Engineer: How does a small protein grip a surface where greasy leucine, valine and phenylalanine side chains lie among charged lysines and arginines? That is the problem posed by this site on an HTH LytTR-type domain-containing protein from Eubacteriales.

The target sequence is: MRVSVEKISFDCAEQAIIQCYEVNDDVKSIVRFIESTEATLAGYIDERVNRIPLQDILFVEAVDNKTYAYTLKKVYEIKCKLYEFAMQYEDKQFFRCSKSFVINLMKIDNVRPVLNGRFSATMFNGEEVIISRQYVPELKKRLLGERI

The starting binder, a 94-residue minibinder, is: GEYEALKEALNQLKSQGIKDPLELLTLLLRVDELIEEVKKILEKQKKKVKKEQKEYFRFGGKIYVAKMKLTISRKSSGSLTYAIKIRVIEQNNQ

Structure prediction before any mutation:
Amino acid sequence: MRVSVEKISFDCAEQAIIQCYEVNDDVKSIVRFIESTEATLAGYIDERVNRIPLQDILFVEAVDNKTYAYTLKKVYEIKCKLYEFAMQYEDKQFFRCSKSFVINLMKIDNVRPVLNGRFSATMFNGEEVIISRQYVPELKKRLLGERI
Amino acid sequence: GEYEALKEALNQLKSQGIKDPLELLTLLLRVDELIEEVKKILEKQKKKVKKEQKEYFRFGGKIYVAKMKLTISRKSSGSLTYAIKIRVIEQNNQ
């Protein structure tokens, strides 16, 4: 198996692609090693770069063409657009719940219904994020599976 | 209305020991889906529709079912009344 490594900017998500004829024990070992590493992304406070563990992110917010990742302690700017974050991480615990928010479903502290077909998620930092009516059908597909 | 029915569903689920926020959200979304189904049936100018739904989930290594009964009735004024009843039952898994 040939290996090549390319340096990318801190603004881009890191990835590994294994092209193989069969998923054998050698390939499985490489995958297990990669999966054992903590997933992180670059976040910025005053232009200083920080590596943010993905599991520390409670939610992501788009404000004035900038994107912010919220943790229990700090708020970081991230260099991707909200839709890019949602596409890259939606197959994990993240869900885009409105035009401006992506929440981490595993970091919800409390839920309640609200008026007009919406739901409220209180995140572990005490912040309330609204799941807007337009996004409820997709949330149903995610959590209940596709229905006819 | 629908908001009050969902609040009542949440209260009933919590009173039956469901504490996990994601499971509560999932079950509330099932109730919301059931409300929409019954409202579509009522579009045929019926006065009362009942519907039942089951949702299975795991807790503490055991399987449970939430049995949901929704009744929507149309008053003579044309407004709708909602009644939701949820029972959570442990399933045998042998």

Analyst: Every structure and outcome here is computed, and no affinity is measured. Each round alters the best design so far and is compared with it. All mutations are in the binder, and residues numbered above 100 always belong to the target.

Engineer: We begin with leucine in place of Glu23, a residue in the binder's second helix with no stable target contact. What happens?

Analyst: The design is predicted to bind better, so Leu23 is carried forward. It makes no stable contact either, although elsewhere Leu6 reaches the target's Phe119 and Thr26 loses Leu143. Leucine may favor the helix, but the contacts don't explain the gain.

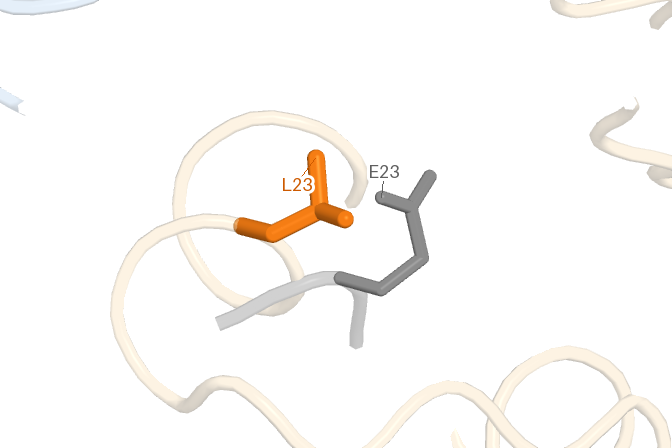
Leucine in place of Glu23, with no target residue near enough to draw; close-ups show old side chains in gray, new ones in orange and target residues in blue. In every panel, a dashed line is a polar contact in that particular model; the discussion ignores those that don't recur across predictions.

Engineer: What about methionine in place of neighboring Leu24, which only grazes the target's Val111?

Analyst: Predicted binding is about the same, and Leu24 stays. Methionine does settle against Val111, but that extra contact seems to count for little.

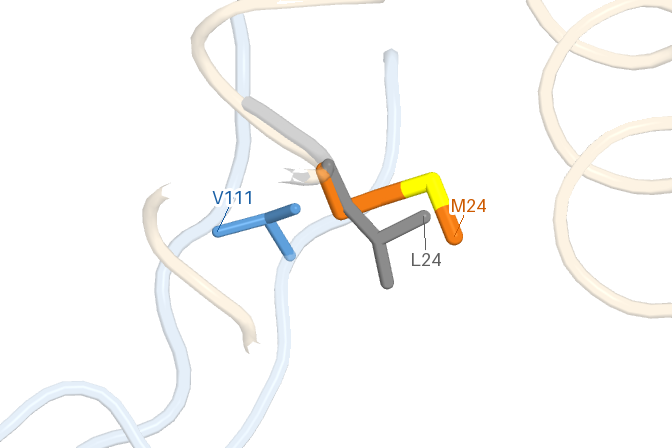
Methionine in place of Leu24, with the target's Val111.

Engineer: In the same helix, take isoleucine in place of Leu22 and phenylalanine in place of Leu28. Leu22 touches the target's Asp11, Leu105 and Leu143, while Leu28 rests on Phe119.

Analyst: That pair underperforms in silico and is dropped. Ile22 loses Leu143, while Phe28 keeps Phe119 and adds Arg112 and Pro113. Isoleucine's branching near the backbone or the ring's bulk might disturb the fit, but the two can't be separated.

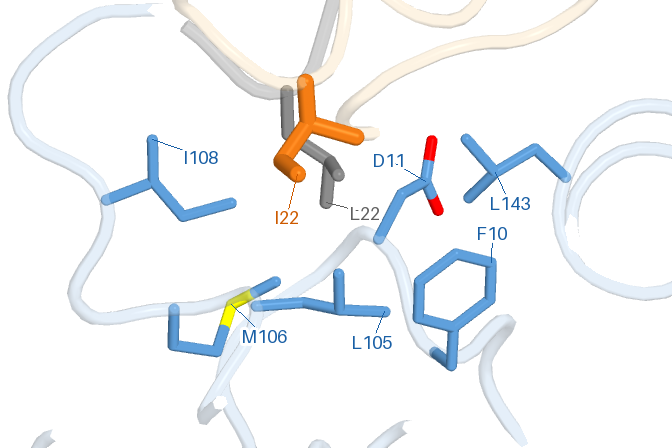
Isoleucine in place of Leu22, with target residues including Asp11, Leu105 and Leu143.

Engineer: How about phenylalanine in place of Tyr3 and valine in place of Pro21? Tyr3, in the first helix, lies against the target's Pro113, Val114 and Leu115. Pro21, in the second, meets Ile108, Asp109 and Asn110.

Analyst: The model finds no real difference, so neither is kept. Both new residues retain those partners, and Val21 adds Val111. The tyrosine hydroxyl looks dispensable.

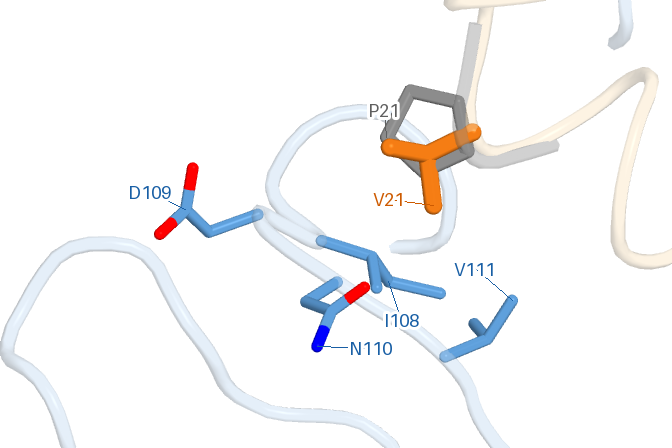
Valine in place of Pro21, with the target's Ile108, Asp109, Asn110 and Val111.

Engineer: Next come isoleucine in place of Thr26 and methionine in place of Arg30, both in the second helix. Thr26 just brushes the target's Leu143 and Leu144, and Arg30 leans on Leu144.

Analyst: This design is more likely to bind, by the model, and both mutations join Leu23 in the best design so far. Ile26 nestles against Leu143, and Met30 touches Leu144 and Arg147. Elsewhere, the binder's Glu36 forms a salt bridge with Lys140, and its Tyr56 makes a backbone hydrogen bond with Ile148. Nonpolar side chains plausibly suit these leucines, and methionine removes a positive charge that lay near Arg147 in the starting design. Neither mutation can take the credit alone.

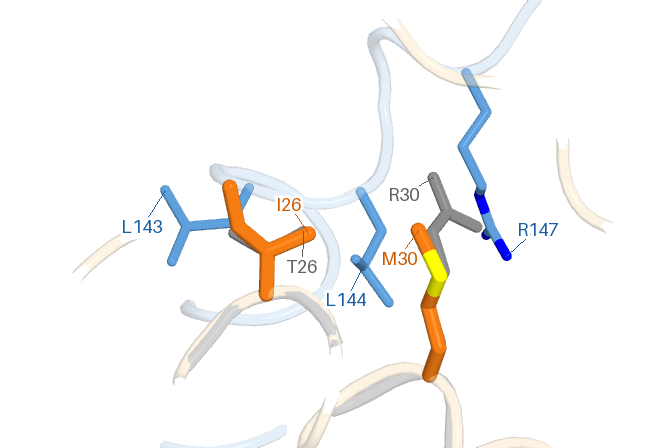
Isoleucine in place of Thr26 and methionine in place of Arg30, with the target's Leu143, Leu144 and Arg147.

Engineer: What does phenylalanine do in place of Leu24, which still only skims the target's Val111?

Analyst: It performs about equally in silico and isn't adopted. The ring hardly reaches Val111 either, suggesting that this position lies at the interface's edge.

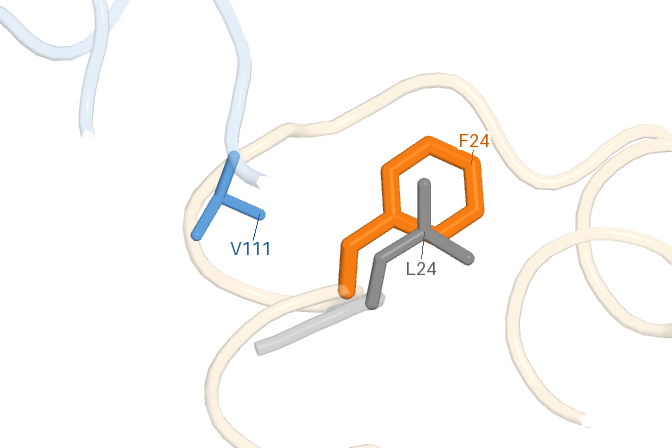
Phenylalanine in place of Leu24, with the target's Val111.

Engineer: Consider asparagine in place of Leu29. This second-helix leucine sits among the target's Phe119, Leu139, Lys140, Leu143 and Leu144.

Analyst: The design is predicted to bind worse, so Leu29 stays. Asn29 gives up all those partners and touches only Val136, while the binder's Leu25 loses Leu143. A short, polar amide is probably a poor match for this largely hydrophobic patch.

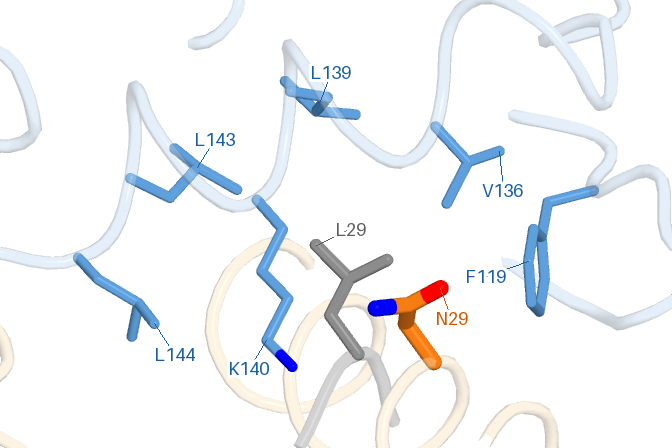
Asparagine in place of Leu29, with target residues including Phe119, Val136, Leu139 and Leu143.

Engineer: And valine in place of Pro21, together with glutamine in place of Leu22? Pro21 contacts the target's Ile108, Asp109 and Asn110, and Leu22 now touches only Leu143.

Analyst: The pair is about as likely to bind, by the model, and is set aside. Val21 trades Asp109 for Val111. Gln22 leaves Leu143, but touches Met106 and hydrogen-bonds to the backbone of Leu105. A polar group may be tolerable here because it finds a partner.

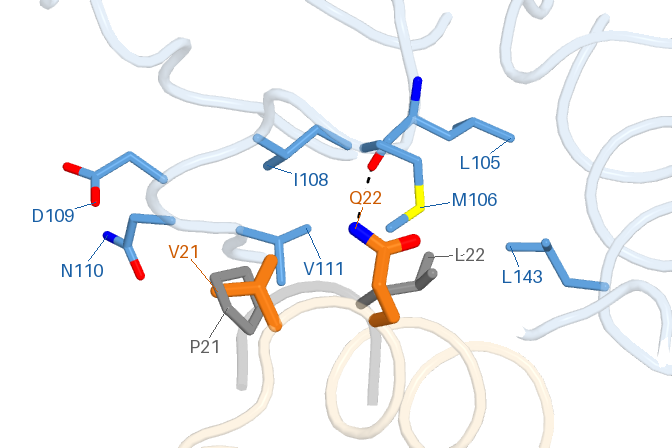
Valine in place of Pro21 and glutamine in place of Leu22, with target residues including Leu105, Met106 and Val111.

Engineer: Now take isoleucine in place of Leu22 and arginine in place of Leu29. The former leucine touches the target's Leu143, and the latter covers the patch around Phe119 and Leu139.

Analyst: Predicted binding is far worse, and both are discarded. The binder shifts on the target. Ile22 keeps Leu143 and adds Leu105, but Arg29 abandons the patch for Val136 and lies near the target's Arg133, a like charge. Lost hydrophobic packing and repulsion are likely causes, though isoleucine may contribute.

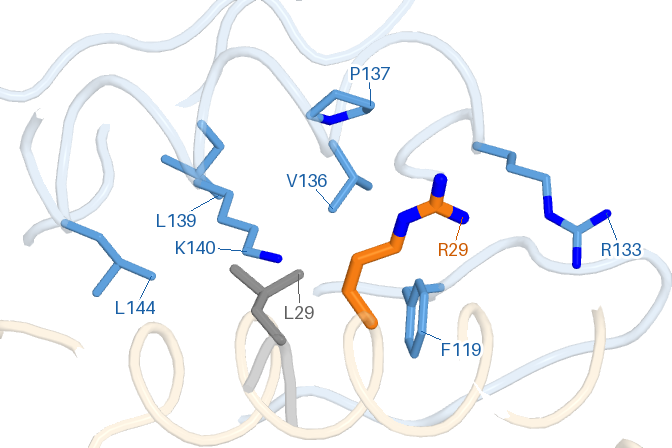
Arginine in place of Leu29, with target residues including Phe119, Arg133 and Val136.

Engineer: In the first helix, Leu10 rests against the target's Arg112. What about isoleucine in place of Leu10?

Analyst: Predicted binding hardly moves, so the leucine remains. Ile10 touches Val111 instead, apparently exchanging one modest contact for another.

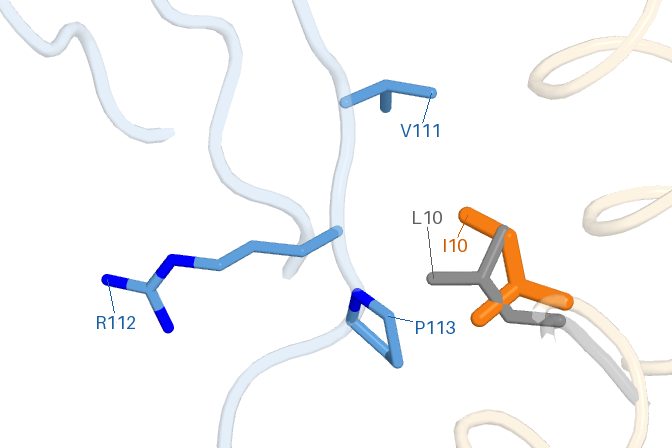
Isoleucine in place of Leu10, with the target's Val111, Arg112 and Pro113.

Engineer: Suppose we put histidine in place of Leu6 and arginine in place of Tyr56. Leu6, in the first helix, touches the target's Pro113. Tyr56, in the first strand, lies against Ile148 and shares a backbone hydrogen bond with it.

Analyst: The result is a tie in silico, and neither carries forward. His6 keeps Pro113 and adds Phe119. Arg56 preserves both interactions with Ile148, which makes sense, as a backbone bond needs no particular side chain.

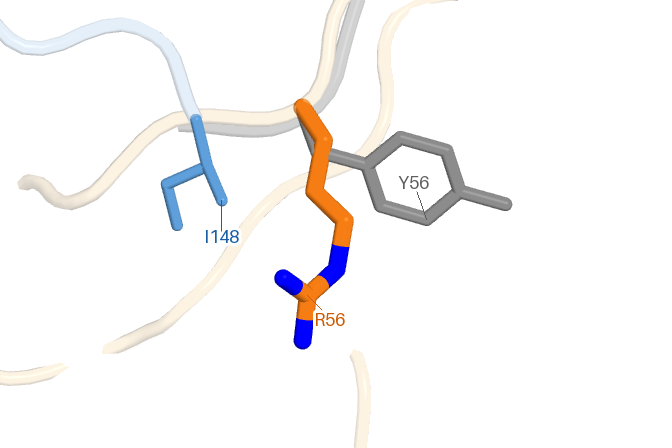
Arginine in place of Tyr56, with the target's Ile148.

Engineer: Glu33 in the second helix and Glu55 in the first strand both form salt bridges with the target's Arg147. What follows from methionine in place of Glu33 and glutamine in place of Glu55?

Analyst: The design is predicted to bind about as well, so the glutamates stay. Met33 lies against Lys140, and Gln55 scarcely reaches Arg147. Both bridges vanish without evident cost, perhaps because water competes for such charges anyway.

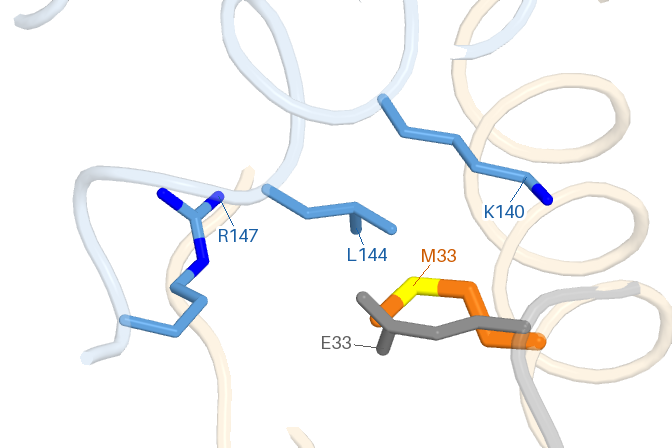
Methionine in place of Glu33, with the target's Lys140, Leu144 and Arg147.

Engineer: What about glutamate in place of Leu29, whose target partners include Lys140 as well as Phe119 and the nearby leucines?

Analyst: It underperforms in silico and isn't kept. The binder moves, and Glu29 touches only Val136 and Lys140, without a salt bridge. Neutral, positive and negative polar replacements all lose the hydrophobic partners, so the common problem is probably polarity itself.

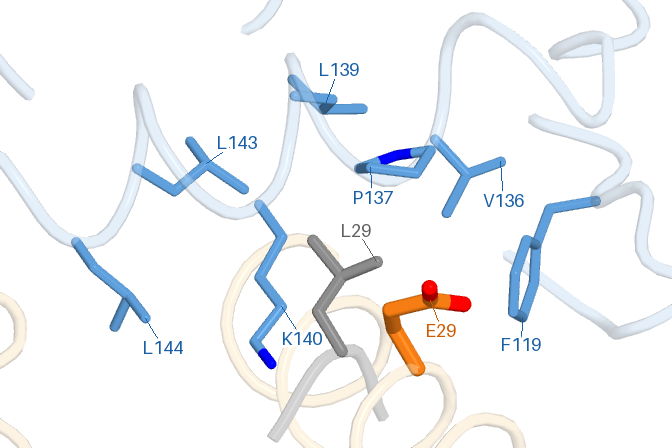
Glutamate in place of Leu29, with target residues including Phe119, Val136 and Lys140.

Engineer: How does the design fare with asparagine in place of Glu33, leaving Glu55 alone? Glu33 pairs with the target's Arg147.

Analyst: It is no more or less likely to bind, by the model, and Glu33 remains. Asn33 hydrogen-bonds to Lys140, and Glu55 also loses its bridge to Arg147. Again those charge pairs appear optional.

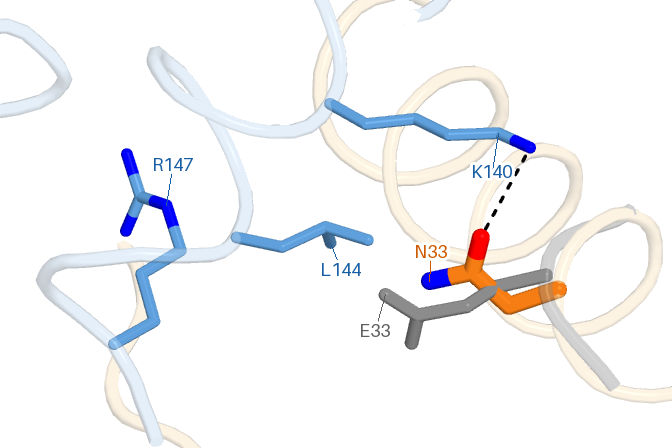
Asparagine in place of Glu33, with the target's Lys140, Leu144 and Arg147.

Engineer: Take valine in place of Leu24 and glutamate in place of Leu25, in the second helix. Leu24 grazes the target's Val111, while Leu25 contacts Val111, Phe119, Leu139 and Leu143.

Analyst: This version is less likely to bind, by the model, and is dropped. Val24 sits against Val111, but Glu25 retains only Phe119 and Leu139. Since other mutations at position 24 make little difference, a charge among nonpolar groups at 25 is the likelier cause, though it isn't isolated.

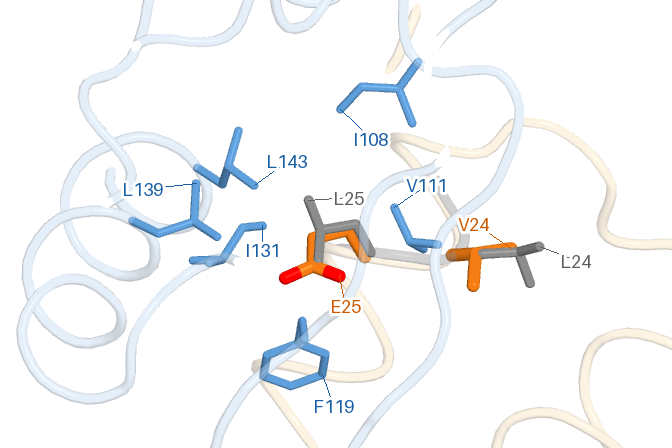
Valine in place of Leu24 and glutamate in place of Leu25, with target residues including Val111, Phe119 and Leu139.

Engineer: And methionine in place of Leu22, with phenylalanine in place of Leu25? Both leucines touch the target's Leu143, and Leu25 also meets Val111, Phe119 and Leu139.

Analyst: The pair comes out level in silico, so the leucines stay. Met22 keeps Leu143, and Phe25 holds its predecessor's partners while adding Ile108 and Ile131. There seems to be room for a ring, but no evident reward.

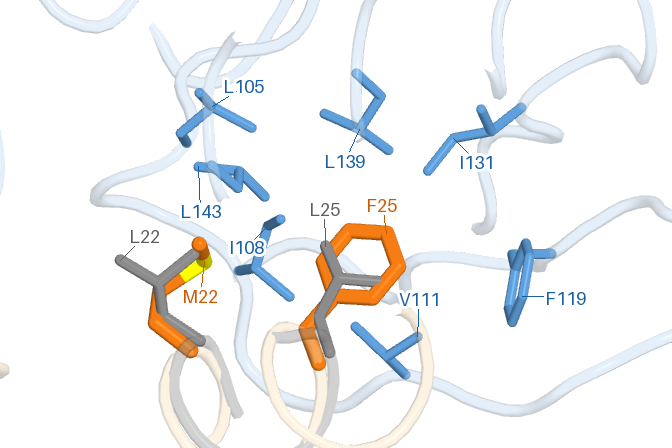
Methionine in place of Leu22 and phenylalanine in place of Leu25, with target residues including Ile108, Ile131 and Leu143.

Engineer: What about asparagine in place of Tyr3 and alanine in place of Leu10? Tyr3 covers the target's Pro113, Val114 and Leu115, and Leu10 touches Arg112.

Analyst: Predicted binding is essentially unchanged, and neither is adopted. Asn3 loses Pro113, and Ala10 has no lasting target contact. These first-helix side chains probably bear little of the load.

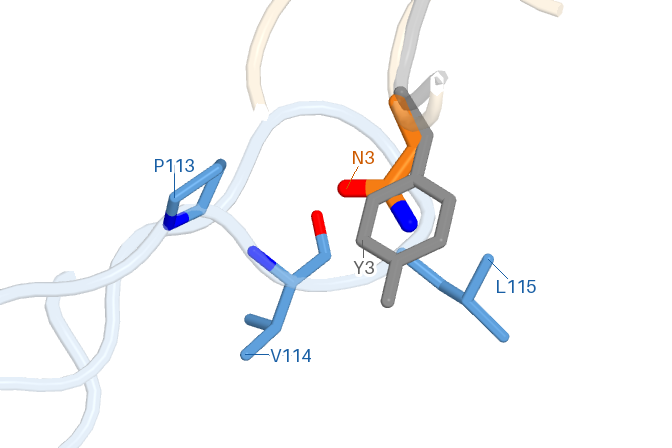
Asparagine in place of Tyr3, with the target's Pro113, Val114 and Leu115.

Engineer: And tryptophan in place of Tyr3, against that same target stretch from Pro113 to Leu115?

Analyst: It matches the best design so far in silico, so Tyr3 stays. Trp3 keeps those contacts and adds a hydrogen bond to the backbone of Pro113. Position 3 appears indifferent to side-chain size.

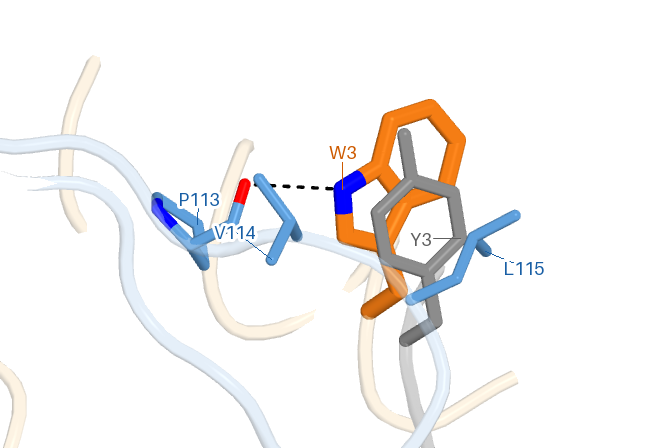
Tryptophan in place of Tyr3, with the target's Pro113, Val114 and Leu115.

Engineer: Which design comes out best overall?

Analyst: The one carrying Leu23, Ile26 and Met30. It is predicted to bind far better than the starting design, and the model is confident in its interface.

Its sequence is: GEYEALKEALNQLKSQGIKDPLLLLILLLMVDELIEEVKKILEKQKKKVKKEQKEYFRFGGKIYVAKMKLTISRKSSGSLTYAIKIRVIEQNNQ

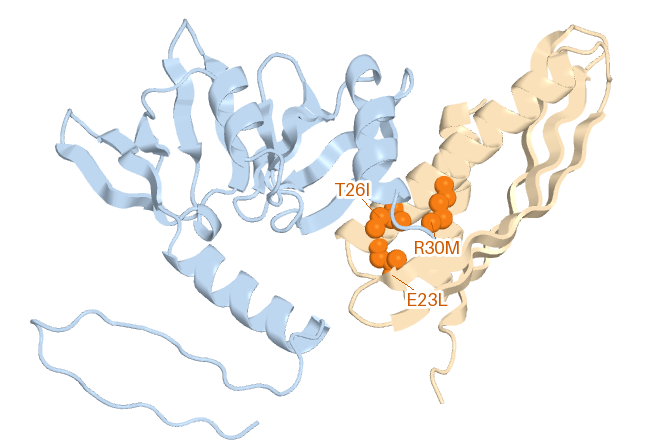
The final complex, with the target in pale blue, the binder in pale orange and side chains that differ from the start as orange spheres.

Engineer: So what does this target want from a binder?

Analyst: The predictions favor a nonpolar face on the binder's second helix, laid across the target's Val111, Phe119, Leu139, Leu143 and Leu144. Leu29 is the clearest anchor, and position 25 appears to need a hydrophobic side chain too, either leucine or phenylalanine. Isoleucine at 26 and methionine at 30 are favored as a pair, extending that face toward Arg147. Leucine at 23 also helps, without touching the target.

Positions 3, 6, 10, 21, 24, 33, 55 and 56 tolerate the replacements tried, and extra contacts there bring no predicted gain. Isoleucine at 22 and phenylalanine at 28 deserve caution, as they appear only in paired mutations that fare worse. Above all, the predictions favor keeping charge away from position 25, and polar side chains, charged or neutral, away from position 29.